Substitutions in a minibinder for a tetratricopeptide repeat protein

The target is a tetratricopeptide repeat protein: MQNWEDIYLEAEEAIRNANYLQAKQLLENIILEEPSTAQAHNSLGWLYRTQFDDYTRAENHYKAAIKSNPQYPHAYINLIVLYTNLEEWDKAREVADKAIIRPLVDKSLINYRLGIIEEYAQNFEEAINYYKKAIKLCLNFDSIEDYKRAIGNCEYKATL

The starting minibinder is: MPERLDPADEAIYEFLFRVTLERNGISDRSSPEARAIFDEIMRRYGANYSDEDKERLLALFQRR

A model of the two together, with the target as the first chain:
């Protein structure tokens, strides 16, 4: 019997229908019964960041998702995005360094995020190297064009 | 041998405490009812923490 998984599918449907309070309650039900459910923590983190504007709870849930299953890949990306949006660059880098060694994490996306972090720090050569790694690993053409643009921006900024 | 309290676990316990209180309509985090909920969480998930760490954690949750 997969009670939390059925509840999780219902929560996903609630999110698709913009029933965010219902989704929150369903995800809470999962965690109250199974506190170490990475998917539920990750989705709650997403809801707190995107719909409820509670970034402290979002951070806590993403961290709980990683603690609950260190191999669950989405929580690493989501936490990096949260930290970069909050301009918490050292924290974003720390998470990215942990994420890059995980087999199921999208390495192209992590390298892209490391590029952004280094560009913010004005380490343009390092940023370009990360963006190039992201391109080498990327299977999405639209993302490659974005990464090429990021490299060009860094090359220009390096001349200033 | 008491376990060390991990910040990630602290956040999970805070969630369990807070959400359980909300769903039971308990607004006073210092009430006997709130203490009973905290004690149950510690019994289930925190049995290996020191009494000192449990009391410190309770005090933190009651301030929030």
């Amino acid at each position: 019997m997969q009670n939390w998984e059925d509840i999780y599918l219902e929560a996903e449907e609630a999110i698709r229908n913009a029933n965010y309070l219902q989704a929150k309650q369903l995800l809470e039900n999962i965690i109250l019964e199974e506190p170490s459910t990475a998917q539920a923590h990750n989705s709650l983190g997403w809801l707190y960041r995107t719909q409820f504007d509670d970034y402290t709870r979002a951070e806590n849930h993403y961290k709980a998702a990683i603690k609950s299953n260190p191999q669950y890949p989405h929580a690493y990306i989501n936490l990096i995005v949260l930290y970069t949006n909050l301009e918490e660059w050292d924290k974003a880098r720390e998470v990215a360094d942990k994420a890059i060694i995980r087999p199921l994490v999208d390495k192209s996306l992590i390298n892209y995020r490391l590029g952004i972090i280094e560009e913010y720090a004005q380490n343009f050569e390092e940023a370009i190297n990360y963006y190039k790694k992201a391109i080498k690993l990327c299977l999405n053409f639209d993302s490659i064009e974005d990464y090429k643009r990021a490299i060009g921006n860094c090359e220009y900024k390096a001349t200033l | 041998m008491p376990e060390r309290l991990d910040p990630a676990d602290e956040a999970i316990y805070e969630f369990l405490f807070r959400v359980t209180l909300e769903r039971n309509g308990i607004s006073d985090r210092s009430s006997p009812e709130a203490r009973a909920i905290f004690d149950e969480i510690m019994r289930r998930y925190g049995a290996n923490y020191s009494d000192e760490d449990k009391e410190r954690l309770l005090a933190l949750f009651q301030r929030r």

Every structure and binding outcome described here is a computational prediction, not a measurement.

Round 1. What does F15I+R23T+Y45I, spanning the binder's first and second helices, do?

Result: It is predicted to weaken binding greatly, so the starting design remains the incumbent, the best so far. In that design, F15 rests against target E28, I31, L44 and H61, and Y45 against target P35. Binder R23 forms a salt bridge with target E28 and hydrogen bonds to N29 and the Q25 backbone. The variant cannot be placed reliably, and threonine is probably too short to replace arginine's polar network.

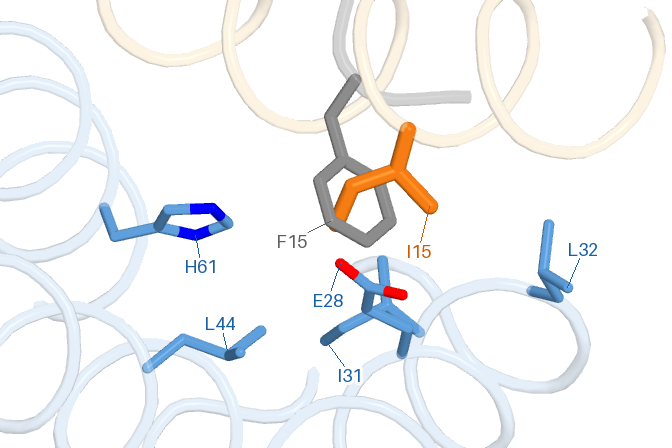
Binder F15I, with the old side chain in gray, the new in orange, and target E28, I31, L32, L44 and H61 in blue. Here and below, any dashes link polar atoms that lie close in one sampled model; the description keeps to bonds found in a majority of the models.

Round 2. How does D6E+A11G+R18D fare, in the binder's opening loop and first helix?

Result: Predicted binding weakens sharply, leaving no dependable pose. In the incumbent, binder D6 pairs with target K67, A11 touches target N60, and R18 lies against target R57 despite their shared positive charge. Glycine may both lose the N60 contact and loosen the helix.

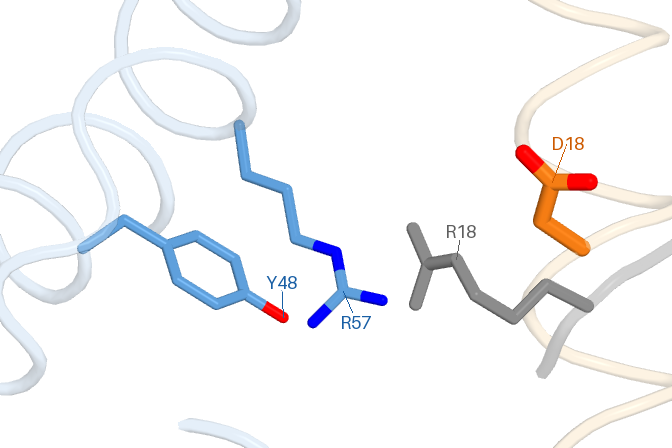
Binder R18D beside target Y48 and R57.

Round 3. What about L16Y+V19L+Y45H?

Result: The combination is expected to weaken binding severely. Binder L16, V19 and Y45 ordinarily share a largely nonpolar target patch around I31, L32 and P35. Larger side chains at 16 and 19 might crowd it, though the variant's placement is too uncertain to tell.

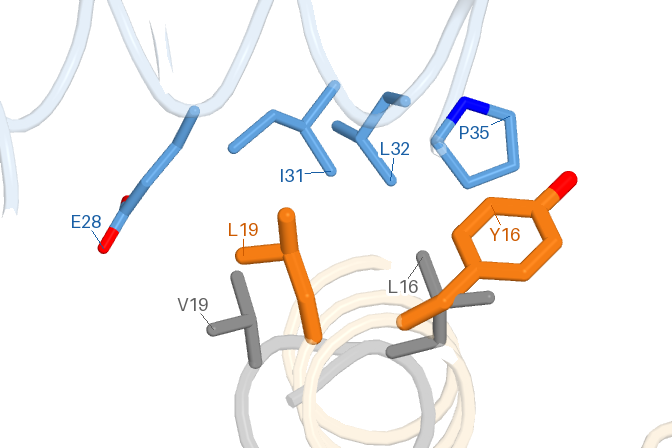
Binder L16Y+V19L with target E28, I31, L32 and P35.

Round 4. What follows from E10Q+E14D+I37V, spread over the first two helices?

Result: Binding is predicted to become far weaker, with no clear docking arrangement. None of the original residues touches the target consistently, so contacts do not explain the loss.

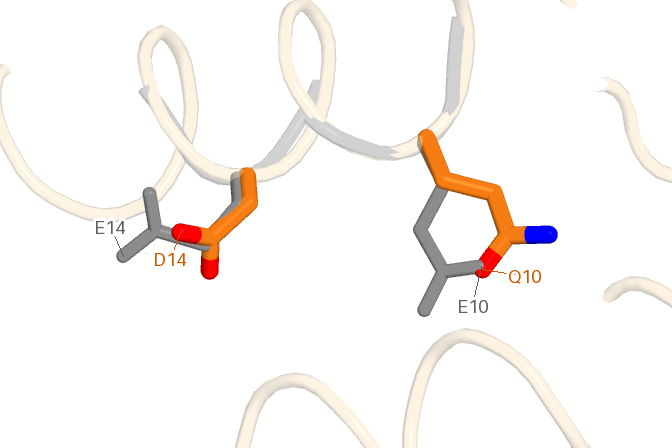
Binder E10Q+E14D, with no target residue near enough to draw.

Round 5. How does the first helix take L16I+R18D+V19W?

Result: Modelled binding weakens greatly, and the new contacts cannot be read. Binder V19 had fitted against target E28 and L32, where tryptophan's double ring may be too bulky. Aspartate at 18 could complement target R57 in charge, but it is a poor helix former.

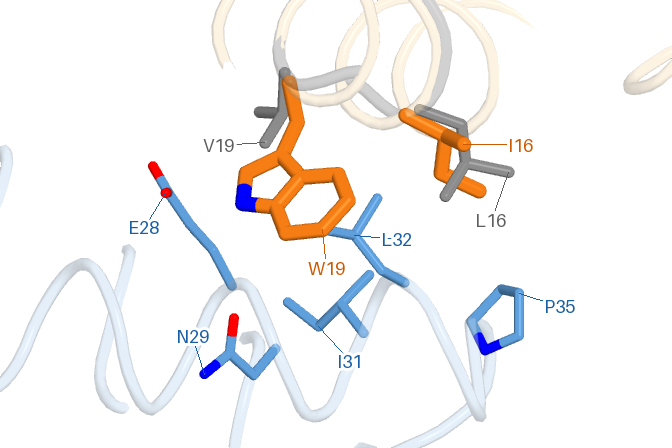
Binder L16I+V19W overlaid on the earlier pose, near target E28, N29, I31, L32 and P35.

Round 6. What happens with D6N+L16E+R23K?

Result: A large weakening of binding is predicted, without a trustworthy pose. D6N removes a charge that paired with target K67, while L16E adds one where leucine covered nonpolar target I31, L32 and P35. Lysine at 23 stays positive but may not reproduce arginine's spread of hydrogen bonds.

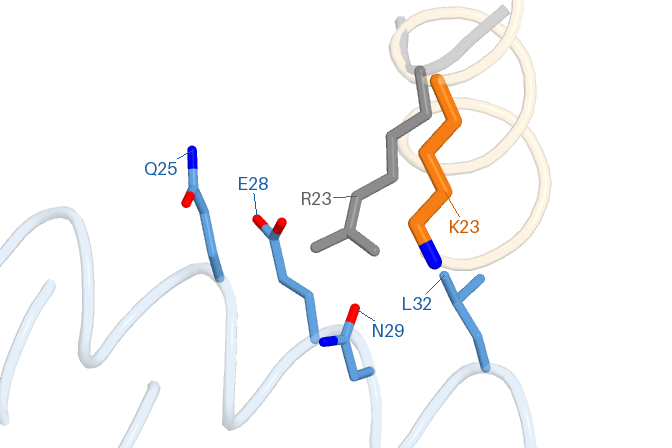
Binder R23K overlaid on the earlier pose, with target Q25, E28, N29 and L32.

Round 7. Where does D9N+A11L+T20F, all in the first helix, lead?

Result: It is predicted to weaken binding substantially, leaving the binder's position unresolved. Asparagine cannot keep the salt bridge from binder D9 to target K67. The other substitutions add bulk where A11 met target N60 and T20 only grazed target L32. Any of them could be responsible.

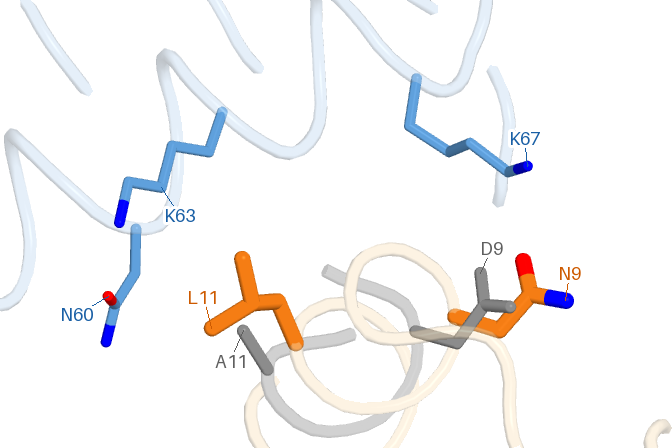
Binder D9N+A11L near target N60, K63 and K67.

Round 8. What is the effect of D9P+F15R+V19A?

Result: Computed binding is much weaker, and no reliable complex emerges. Proline removes the charge facing target K67 and may distort the helix. Arginine brings charge to where F15 met target I31 and L44, and alanine at 19 offers target L32 less surface.

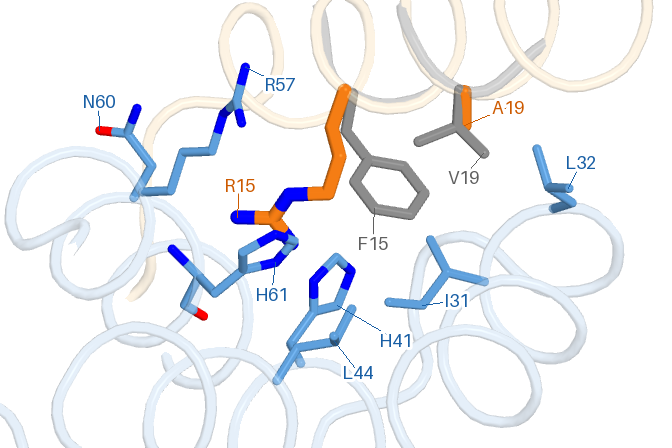
Binder F15R+V19A overlaid on the earlier pose, among target residues including I31, L32, L44 and H61.

Round 9. How does D9E+R18Q+T20V compare with the incumbent?

Result: It is predicted to weaken binding. Binder Q18 replaces a like-charge encounter with a hydrogen bond to target R57, and V20 only brushes target L32, as threonine did. Binder E9 touches target K67 but loses the salt bridge, which may outweigh both that hydrogen bond and new packing between binder D6 and K67.

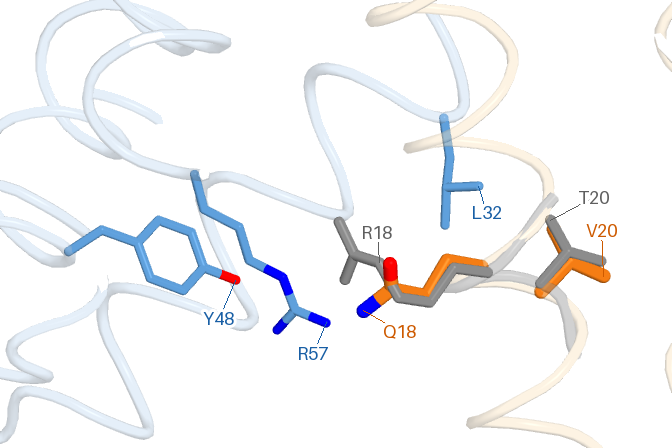
Binder R18Q+T20V with target L32, Y48 and R57.

Round 10. What comes of A8D+V19K+R23Y?

Result: Binding weakens steeply in the prediction, which offers no firm pose. Binder A8 had touched target K67, and V19 target E28 and L32. Both become charged, while tyrosine at 23 cannot keep the salt bridge to target E28. Losing that bridge and the nonpolar contact at 19 is a plausible cause.

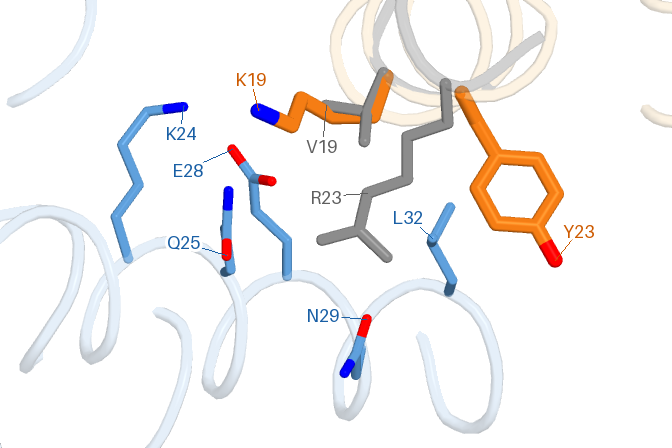
Binder V19K+R23Y overlaid on the earlier pose, beside target K24, Q25, E28, N29 and L32.

Round 11. And A8E+L16F+R18E?

Result: This set is expected to weaken binding greatly. Glutamates at 8 and 18 look compatible with the neighboring target K67 and R57, while phenylalanine may fit target I31, L32 and P35 less well than leucine. Without a credible pose, the cause stays open.

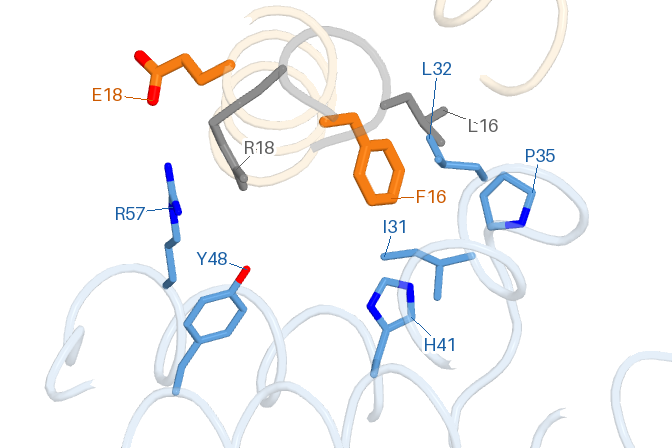
Binder L16F+R18E with target I31, L32, P35, H41, Y48 and R57.

Round 12. What does A11M+F15Y+R23T bring?

Result: The prediction is for far weaker binding and an uncertain placement. Methionine enlarges the side chain facing target N60, and tyrosine adds a hydroxyl that may be awkward to bury near target I31 and L44. As in round 1, R23T removes the charge that paired with target E28.

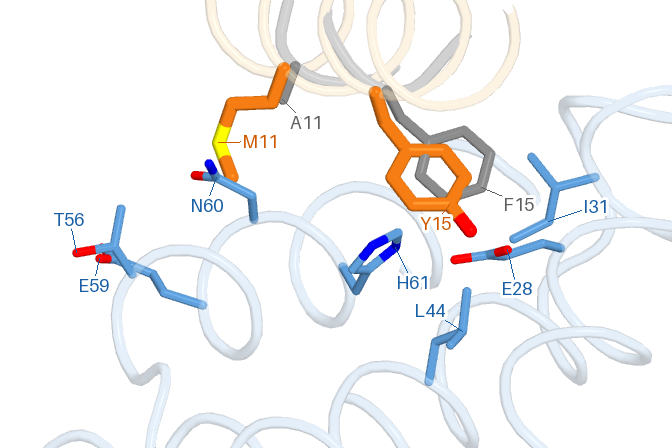
Binder A11M+F15Y overlaid on the earlier pose, among target residues including I31, L44, N60 and H61.

Round 13. How does the binder respond to A8E+R18D+Y45L?

Result: Its predicted binding weakens heavily, and the starting design is still the incumbent. The acids replace residues that touched target K67 and R57, and leucine removes the ring that lay against target P35. Rings often sit well on proline, but no dependable pose is available to test that explanation.

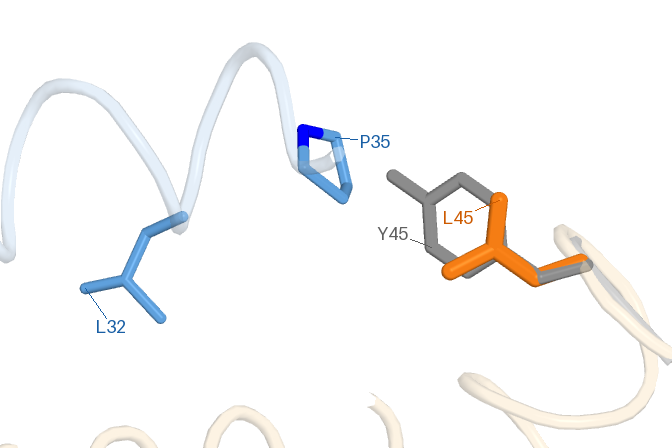
Binder Y45L overlaid on the earlier pose, next to target L32 and P35.

Round 14. What happens with A11L+R18E+V19I in the first helix?

Result: It is predicted to strengthen binding, and all three substitutions enter the new incumbent. Binder L11 reaches target K63 as well as N60, E18 turns the like-charge pairing with target R57 into a salt bridge, and I19 adds target I31 to E28 and L32. Nearby, binder I12 gains target P35 and K67, while F15 leaves target E28, I31 and L44 and meets H41.

Fuller packing and matched charge probably help, though none of the substitutions is tested alone. A11L and R18E also appear in rounds 7 and 11, respectively, so a losing set need not condemn each member.

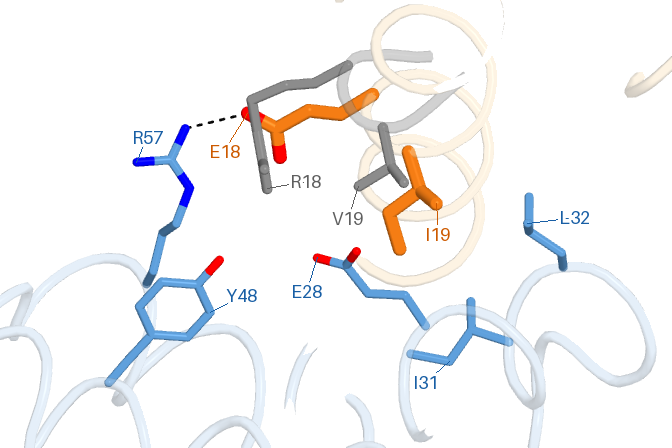
Binder R18E+V19I with target E28, I31, L32, Y48 and R57.

Round 15. What does I12S+I19R+Y45F do to this incumbent?

Result: Modelled binding weakens drastically, and the complex is no longer well defined. Binder I12 had spanned target P35, A64 and K67, and I19 had covered target E28, I31 and L32. Small, polar serine and charged arginine are probably poor substitutes for that packing. Y45F keeps a ring at the position that met target P35.

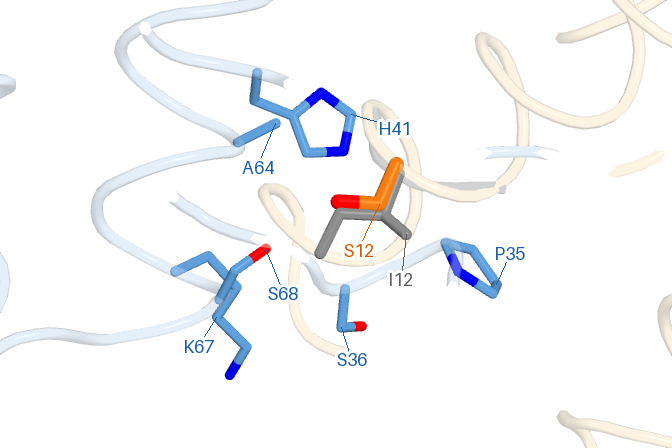
Binder I12S overlaid on the earlier pose, with target P35, S36, H41, A64, K67 and S68.

Round 16. How does A8E+L16F+T20I fare?

Result: It is predicted to weaken binding greatly, so the incumbent stands. Binder F16 keeps leucine's contacts with target L32 and P35, I20 now rests on L32, and D9 gains packing against target K67. However, E8 loses alanine's contact with K67, and binder Y45 comes off P35. The larger F16 may displace Y45, suggesting that added bulk can cost a neighbor its place.

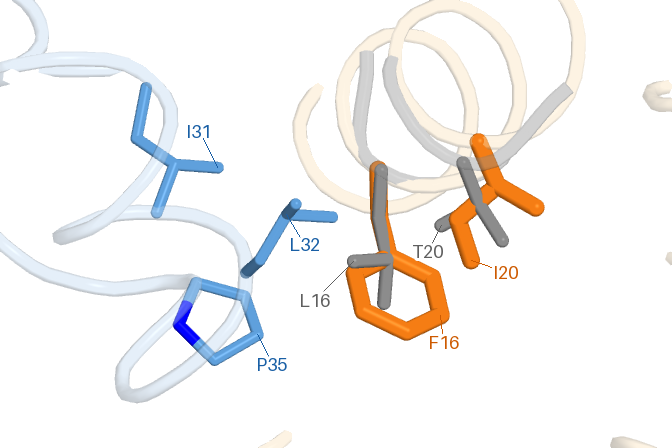
Binder L16F+T20I near target I31, L32 and P35.

Round 17. What about F15L+L16V+Y45H?

Result: Predicted binding strengthens, and this variant becomes the incumbent. Binder L15 keeps target N60 and H61 but leaves H41, while V16 keeps target P35 but leaves L32. Binder H45 retains the P35 contact and adds a hydrogen bond to the target's L32 backbone. Binder L11 gains target A64 and K67, and binder Y13 meets P35.

The salt bridges from binder D6 and D9 to target K67, and from E18 to target R57, disappear. Smaller side chains may let the helix settle differently, with the new packing and hydrogen bond more than repaying those losses.

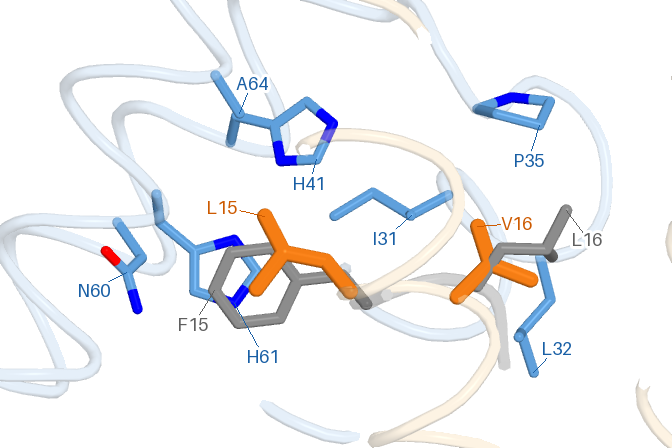
Binder F15L+L16V with target I31, L32, P35, H41, N60, H61 and A64.

Round 18. What is the effect of P2Y+E3R+E40D, in the opening loop and second helix?

Result: Binding is predicted to stay about the same, and the incumbent is retained. These positions make no lasting contact with the target before or after, which fits the lack of change.

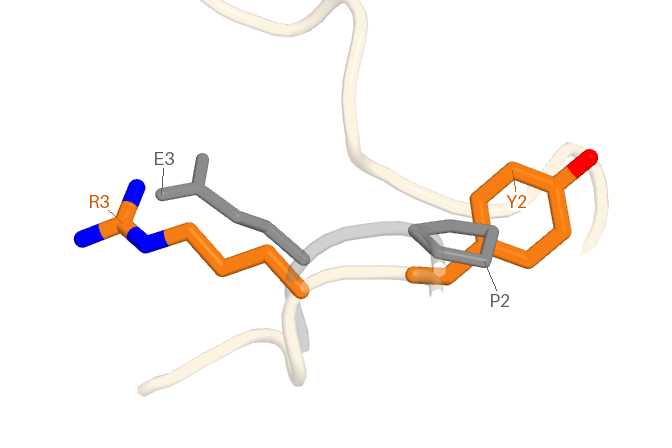
Binder P2Y+E3R, with no target residue close enough to show.

The best design overall comes from round 17. It carries A11L+F15L+L16V+R18E+V19I+Y45H, has a confidently modelled interface, and is predicted to bind far more strongly than the starting design.

Its sequence is: MPERLDPADELIYELVFEITLERNGISDRSSPEARAIFDEIMRRHGANYSDEDKERLLALFQRR

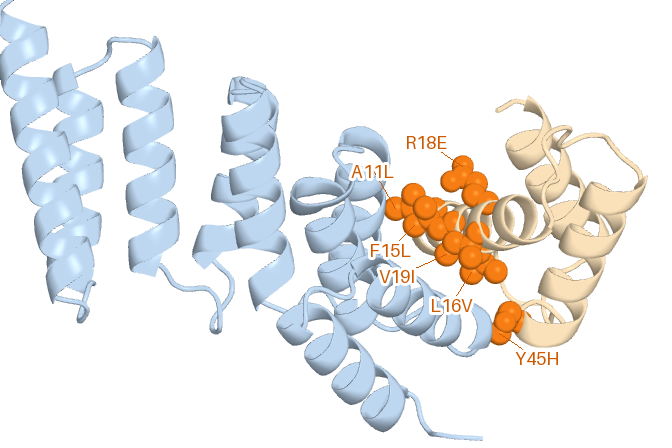
The whole final complex, with the target in pale blue, the binder in pale orange, and side chains that differ from the start as orange spheres.

For this target, the predictions favor a first helix with a face of small to medium nonpolar side chains. Binder A8 meets target K67, L11 covers target N60, K63, A64 and K67, and L15 meets target N60 and H61. Binder I12 and V16, joined by the ring of Y13, gather around target P35, while I19 lies against target E28 and L32. Even the target's charged residues offer packing surface along their carbon chains.

Around that face, the predictions favor arginine at binder position 23, reaching target Q25, E28, N29 and L32, and histidine at 45, which both touches target P35 and hydrogen bonds to the L32 backbone. Binder R44 also forms a salt bridge with target E33. Glutamate at 18 avoids a like charge near target R57, although salt bridges to R57 and K67 appear dispensable, and binder E22 still sits near the like-charged target E28.

The predictions disfavor sets that replace binder R23, put large aromatics at 16 or 19, introduce charge at 8, 15, 16 or 19, shrink I12 to serine, or place glycine or proline in the first helix. Because every substitution comes with others, these are patterns across combinations rather than verdicts on single residues.